# Mutating an antibody Fv against a DUF4326 domain-containing protein

A loop tryptophan, flanked by an arginine and an aspartate, was the most distinctive residue of this site on the target, a DUF4326 domain-containing protein. Helices supplied most of the remaining surface.

Target sequence: MPERIQRRRTKGWRMPEGAIYVGRPTKWGNPYALDIYRTDYPEYADQPGEWRRMATSDFHGLVTGRWDRFDDIPDYPRDAITELRGHDLVCWCPLDQPCHADVLLELANA

Starting Fv: VH: QVQLQQSGPGLVKPSGTLSLTCAVSGASISSLSVWSWVRQSPGRGLEWIGGILLRDLTFYSPSLKSRVTMSVDQPKNQFSLHLTSVTAADTAVYYCAREDQGFDYWGQGTLVTVSS VL: DIQLTQSPSSLSVSVGDRVTITCRASQAIYKNLAWYQQKPGKAPKLLLYAADKLQSGVPSRFSGSGSGTDFTLTISSLQPEDFATYYCQHDRPWSFFGGGTKVEIK

The two are predicted to dock like this:
Amino acid sequence: MPERIQRRRTKGWRMPEGAIYVGRPTKWGNPYALDIYRTDYPEYADQPGEWRRMATSDFHGLVTGRWDRFDDIPDYPRDAITELRGHDLVCWCPLDQPCHADVLLELANA
Amino acid sequence: QVQLQQSGPGLVKPSGTLSLTCAVSGASISSLSVWSWVRQSPGRGLEWIGGILLRDLTFYSPSLKSRVTMSVDQPKNQFSLHLTSVTAADTAVYYCAREDQGFDYWGQGTLVTVSS
Amino acid sequence: DIQLTQSPSSLSVSVGDRVTITCRASQAIYKNLAWYQQKPGKAPKLLLYAADKLQSGVPSRFSGSGSGTDFTLTISSLQPEDFATYYCQHDRPWSFFGGGTKVEIK
């Protein structure tokens, strides 16, 4: 079963064979950068993970069509999501936090 | 056609737990939809409580986050709301709803009264 | 948190009138706004999404406009079935509703 893997900066960490990195600047990266929420929702700075939940929810809406794309958000390559089928997905997000890769796992392997 | 059918008790004692279930027919509870709860108190407007996607990724209203949990029972095609430590301020009509572009399907509503 | 302020809170109008309801967001929300109609004892009904897109099965006399912070729902010629309460809703990143506008018979 494909799963999310956290990329790390520690010595000796290596990308698992067959896994795909889906963070920025790849085409699968979440265009809803955390900077947006730090700017727009500074009152949540002391609540770990809330900005990540916001970014993940917005990403889900973008790729499932729950809302229209903003003019200032780049087109997301929804057709390219099928390329991720069967692959473990790698991003920087801690495994106990929400991540756009969780959305990609569900969509790619549906 | 998609239908949402609510069940659960309409009377809850103060400090108790409000528990409601929404049964979905005409569609599968899938990871692609957001399954939500919204309430409306008498004389007040609508208040979003939270939603769940991917069976376990929850999004809760900041004002209710500490008291609310939601879950999916995939074999039964149902999702549930639990709100703890209720007071009279939690008396409301509770709706389940599916979110796609907007809340396009709603349950029938359940009046829950918090009273001794 | 985003706040939505609807105005007016109520209207007294006649069949055939042009009705305009406004919703103002406390910060820019682009076109991420929906409109709902609710009649007593019933669940809300989705009218418009993405500020100006009409939900399937909703009469064309309903229209929406706006982007950013100021949004409008218009009923071009009010019909008897349109007496109801109307709500705006912003759904990103969390969902919030406006306080409602009651449209009632004069």

All structures and outcomes here were predicted computationally, and none was tested experimentally. Numbering runs sequentially along each chain rather than following an antibody scheme.

Initially, the second binding loop of VH lay against the target's helices, and its third met target G65 and R66. The third loop of VL reached target M54, D58 and the tryptophan, W67.

## Step 1: VL R to G at 92

Mutating R to G at position 92 of VL was computed to be strongly unfavorable. The arginine had formed a salt bridge with target D58 and rested against Y32 and W67. Glycine offered neither charge nor bulk, which probably explains why no reliable complex emerged.

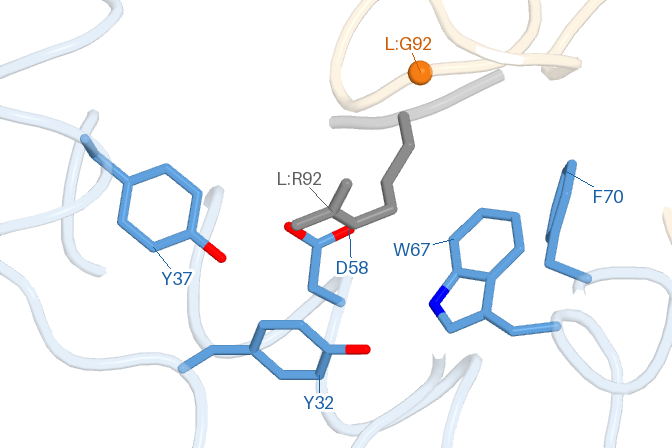
VL R to G at position 92 near target D58 and W67, with the old side chain gray, the new residue orange and the target blue. Dashes in these pictures mark polar contacts in a single prediction; the text follows the consensus of the predictions, so the two can differ.

## Step 2: VH L to N at 57, F to W at 59

L to N at position 57 and F to W at position 59, both in VH, ranked far worse. The leucine had covered target T56 and P98, and the phenylalanine target R53 and S57. The variant could not be placed confidently; added polarity or bulk might have been responsible.

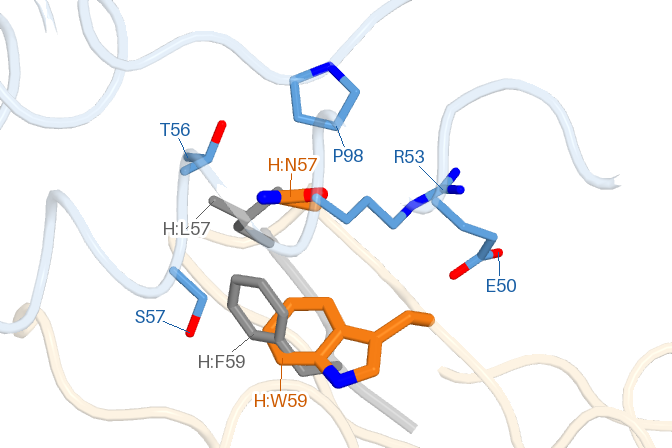
Both VH mutations, near target R53, T56, S57 and P98.

## Step 3: VH F to W at 59, VL D to E at 91

The modelled interaction got weaker with F to W at VH position 59 and D to E at VL position 91. Tryptophan kept target S57 but lost R53. The aspartate had grazed target R66 and W67, whereas glutamate grazed only W67. Either loss could have mattered.

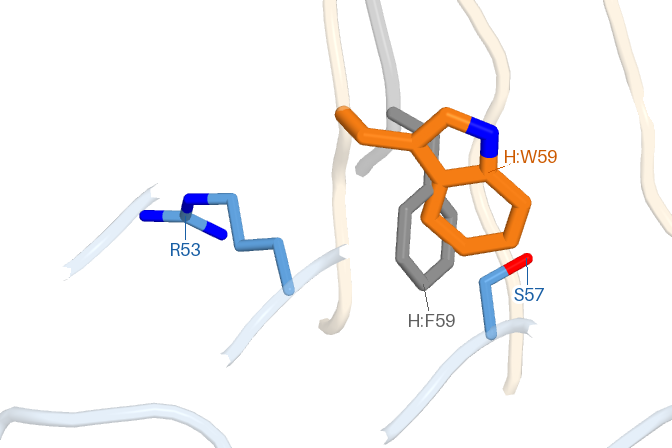
VH F to W at position 59, beside target R53 and S57.

## Step 4: VH S to K at 31, Q to K at 101

In VH, S to K at position 31 and Q to K at position 101 left the ranking essentially unchanged. VH K31 found no steady partner. VH K101 leaned on target G65 without glutamine's hydrogen bond there or its R66 contact, while VH L32 gained target E106, perhaps compensating.

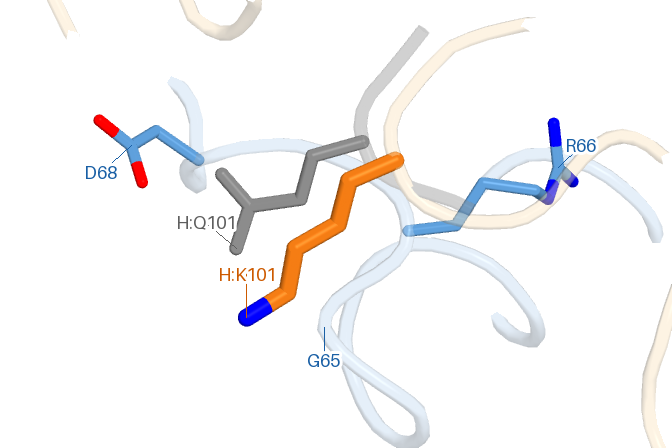
VH Q to K at position 101, near target G65 and R66.

## Step 5: VH F to W at 59, D to N at 100

F to W at position 59 with D to N at position 100, both in VH, ranked worse. The ring still met target R53 and S57, and VH position 100 still brushed target R66, so the contacts offered no clear explanation.

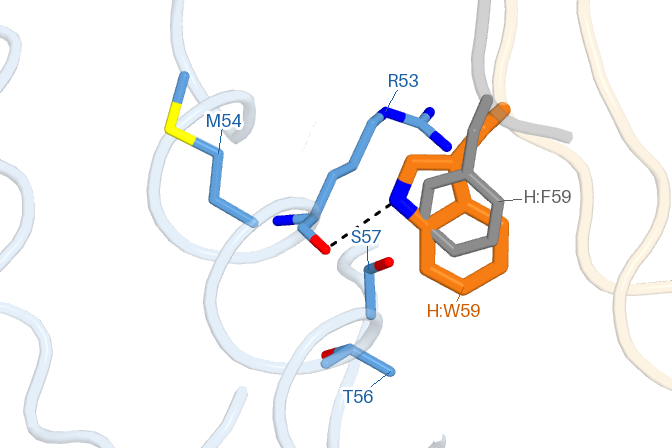
VH F to W at position 59, with target R53 and S57.

## Step 6: VH D to L at 100, VL N to D at 32

Combining D to L at VH position 100 with N to D at VL position 32 made the modelled interaction much weaker. Leucine only skimmed target R66 and R69, while the new aspartate pressed against target F70. Removing an acid near arginine, or placing one against a nonpolar ring, may have been costly.

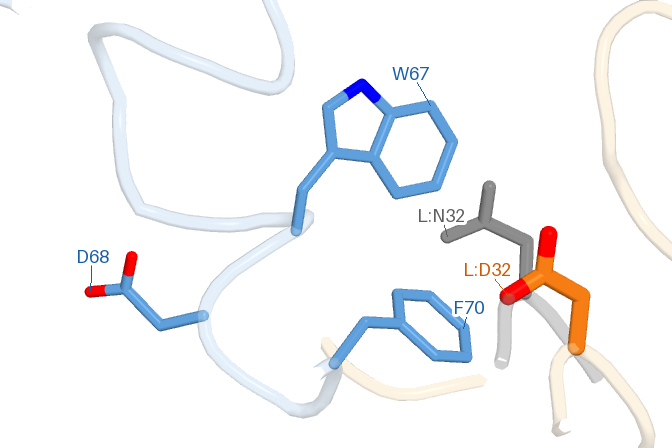
VL N to D at position 32, near target W67, D68 and F70.

## Step 7: VH L to F at 53, VL P to E at 93

L to F at VH position 53 plus P to E at VL position 93 was computed to be very unfavorable. Leucine had touched target H60, and proline target Y41 and M54. With no dependable pose, crowding and a poorly accommodated charge both remained possible causes.

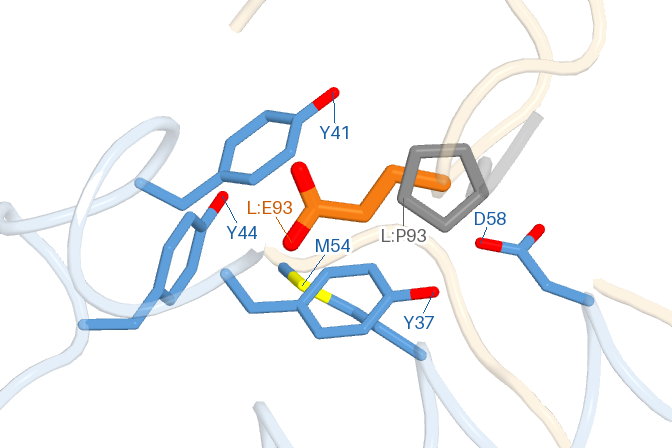
VL P to E at position 93, overlaid on the earlier pose near target Y41, M54 and D58.

## Step 8: VL N to Y at 32, P to D at 93

The ranking was far worse after N to Y at position 32 and P to D at position 93 of VL. Asparagine had lightly touched target W67, D68 and F70; the variant's placement was uncertain. An acid replacing proline might again have repelled target D58, though neither acid was tested alone.

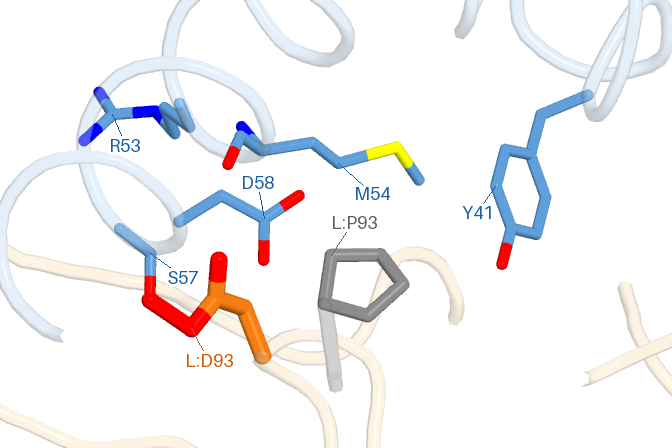
VL P to D at position 93, near target M54 and D58.

## Step 9: VH F to Y at 59

F to Y at VH position 59 ranked about the same, leaving the start as the best design so far. Tyrosine retained target R53 but lost S57. New contacts elsewhere, including VL I2 against target Y41, brought no net advantage.

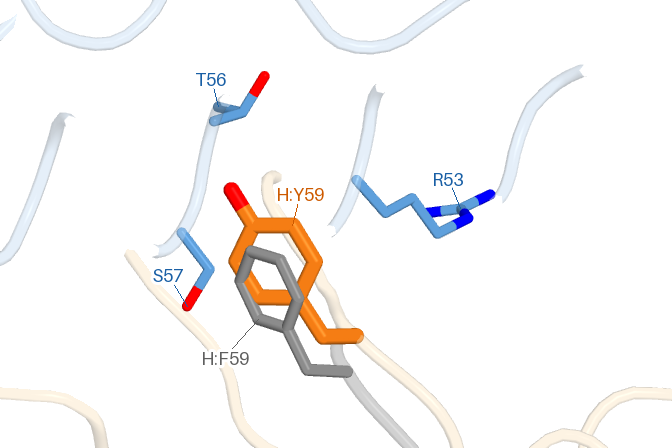
VH F to Y at position 59, beside target R53 and S57.

## Step 10: VL Y to W at 30, P to Q at 93

With Y to W at position 30 and P to Q at position 93 of VL, the modelled interaction got stronger, and both were carried forward. Tryptophan kept target F70 and added D71. Glutamine kept target M54 and hydrogen-bonded to D58, its amide supplying a donor that the earlier acids lacked. VH Q101 and VL N32 also gained hydrogen bonds to target R69. Neither mutation could be credited separately.

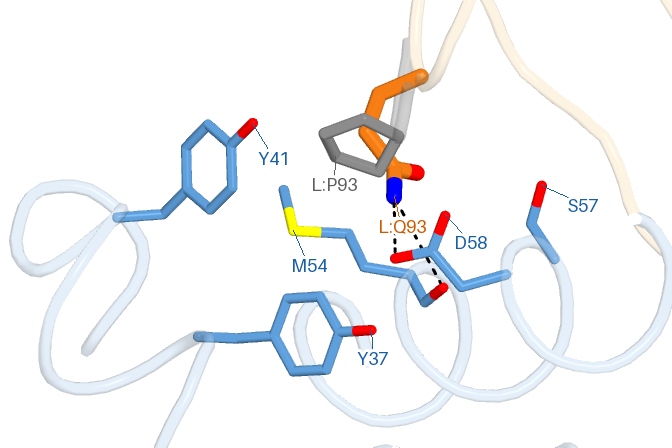
VL P to Q at position 93, with target M54 and D58.

## Step 11: VH L to H at 32, T to K at 58

L to H at position 32 and T to K at position 58 of VH ranked far worse than the best design so far. Leucine had nestled against target T64, E106 and L107, and threonine had made a backbone hydrogen bond to target R53. No trustworthy pose remained. Histidine may have fitted poorly, or lysine repelled that arginine.

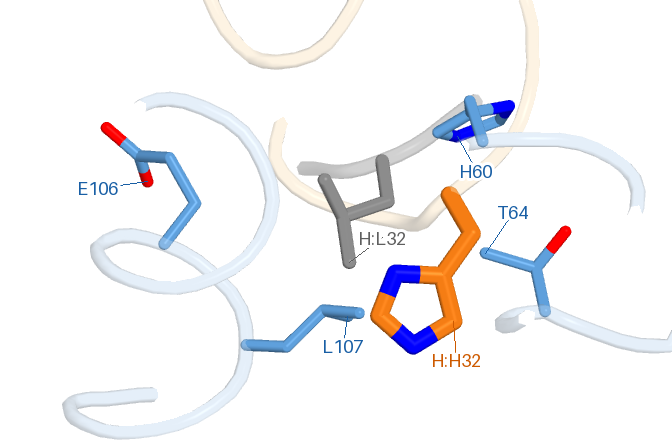
VH L to H at position 32, near target T64, E106 and L107.

## Step 12: VH Q to R at 101, VL W to F at 30

Q to R at VH position 101 with W to F at VL position 30 was computed to be favorable, and both were kept. Arginine traded a backbone hydrogen bond with target R69 for packing along G65 and R66. VH V34 and E99 also regained target R66, while phenylalanine held target D71 but released F70. The pair may have improved the fit around this loop.

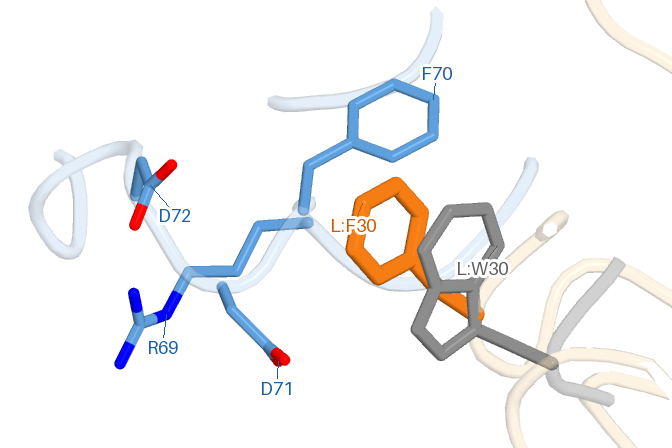
VL W to F at position 30, beside target F70 and D71.

## Step 13: VH L to N at 53, VL A to R at 50

A much weaker modelled interaction followed L to N at VH position 53 and A to R at VL position 50. Leucine had lain against target H60, and alanine just reached target D68. The variant had no convincing placement; lost nonpolar packing or arginine's bulk may have outweighed any attraction to that aspartate.

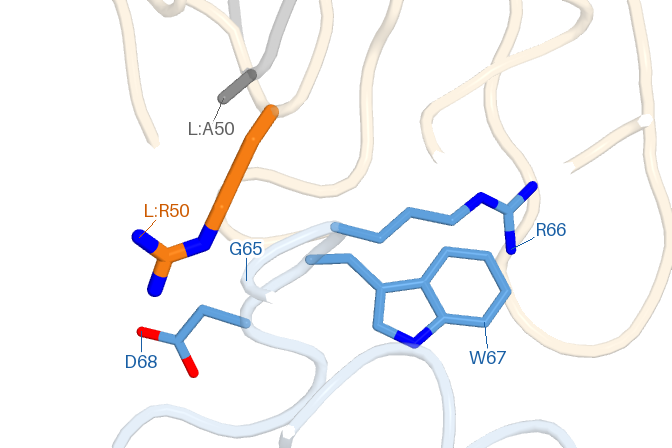
VL A to R at position 50, near target R66 and D68.

## Step 14: VL F to Y at 30, Q to N at 93

F to Y at position 30 and Q to N at position 93 of VL were computed to be roughly neutral and were not retained. Tyrosine touched target F70 as well as D71. The shorter amide stayed against target M54 and hydrogen-bonded to S57 instead of D58 and the M54 backbone, suggesting some freedom of partner.

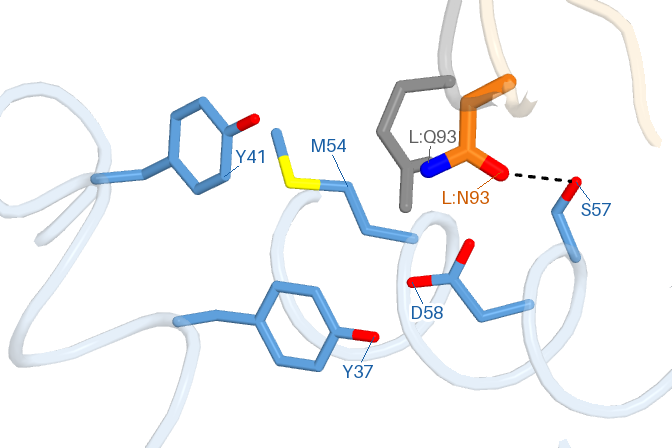
VL Q to N at position 93, with target M54, S57 and D58.

## Step 15: VH L to D at 54

On its own, L to D at VH position 54 ranked far worse. Leucine had covered target V103 and the acidic D102 and E106. Aspartate probably sacrificed that packing and introduced repulsion, and the complex could no longer be predicted reliably.

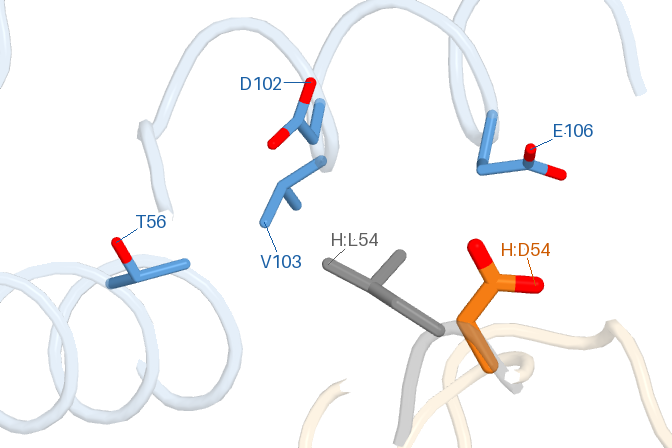
VH L to D at position 54, overlaid on the earlier pose near target D102, V103 and E106.

## Step 16: VH R to G at 101

The modelled interaction became much weaker with R to G at VH position 101. Packing along target G65 and R66 gave way to a faint touch on R69. VL D91 also lost its salt bridge to target R66, and VL N32 its contact with target W67, suggesting that the arginine had steadied both chains against this loop.

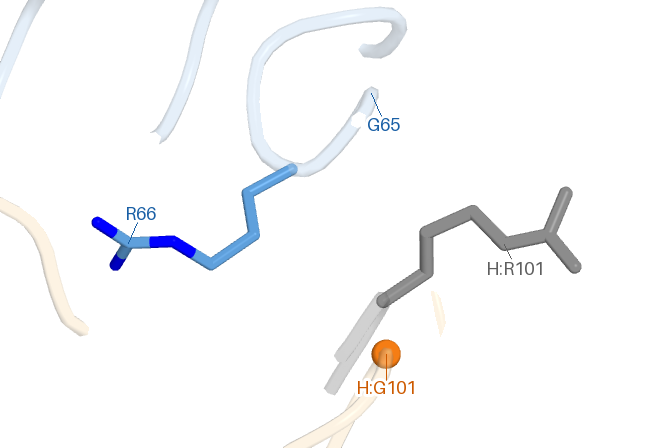
VH R to G at position 101, beside target G65 and R66.

## Step 17: VH S to G at 31

S to G at VH position 31 ranked better and joined the best design so far. Serine had lacked a stable contact, whereas glycine made backbone hydrogen bonds to target H60 and E106. VH L53 gained target S57, and VH L54 gained target H60. Glycine's small size and flexibility plausibly let the backbone settle closer.

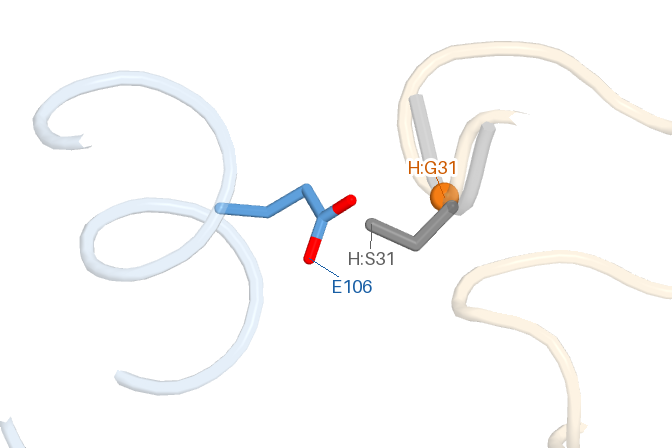
VH S to G at position 31, near target E106.

## Step 18: VH L to F at 57, VL F to M at 30

L to F at VH position 57 with F to M at VL position 30 was computed to be highly unfavorable. The new ring kept target R53, T56 and P98, and methionine, like its predecessor, only skirted the target near D71. However, backbone hydrogen bonds from VH T58 to target R53 and VH L32 to target H60 disappeared, possibly because the pair shifted VH.

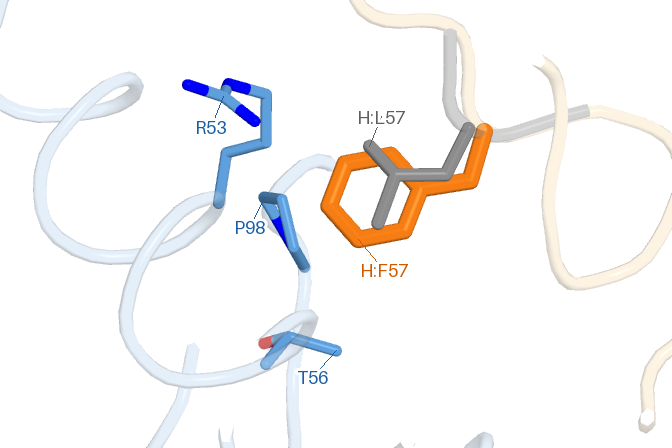
VH L to F at position 57, with target R53, T56 and P98.

## The resulting design and the target's preferences

The best design came from step 17 and ranked far better than the start, with a confidently predicted interface. It carried VH G31 and R101 and VL F30 and Q93.

Final Fv: VH: QVQLQQSGPGLVKPSGTLSLTCAVSGASISGLSVWSWVRQSPGRGLEWIGGILLRDLTFYSPSLKSRVTMSVDQPKNQFSLHLTSVTAADTAVYYCAREDRGFDYWGQGTLVTVSS VL: DIQLTQSPSSLSVSVGDRVTITCRASQAIFKNLAWYQQKPGKAPKLLLYAADKLQSGVPSRFSGSGSGTDFTLTISSLQPEDFATYYCQHDRQWSFFGGGTKVEIK

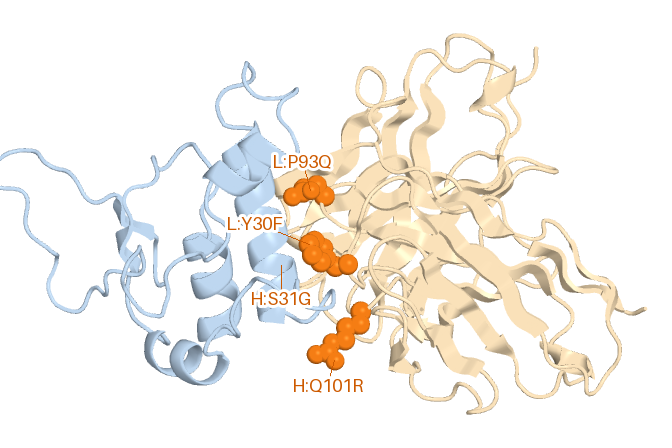
The final complex, with the target pale blue, the binder pale orange and side chains differing from the start as orange spheres.

Single mutations gave the clearest guidance. The predictions favored arginine at VL 92 against target D58 and W67, leucine at VH 54 over target V103, a long side chain such as arginine at VH 101 along target G65 and R66, and glycine at VH 31 for backbone hydrogen bonding. VH 59 accepted phenylalanine or tyrosine.

Paired mutations more tentatively favored a neutral amide at VL 93, an aromatic ring at VL 30, and keeping the leucines at VH 32, 53 and 57. The predictions argued against glycine at VL 92 or VH 101 and aspartate at VH 54, and, less certainly, against acids at VL 93 and tryptophan at VH 59.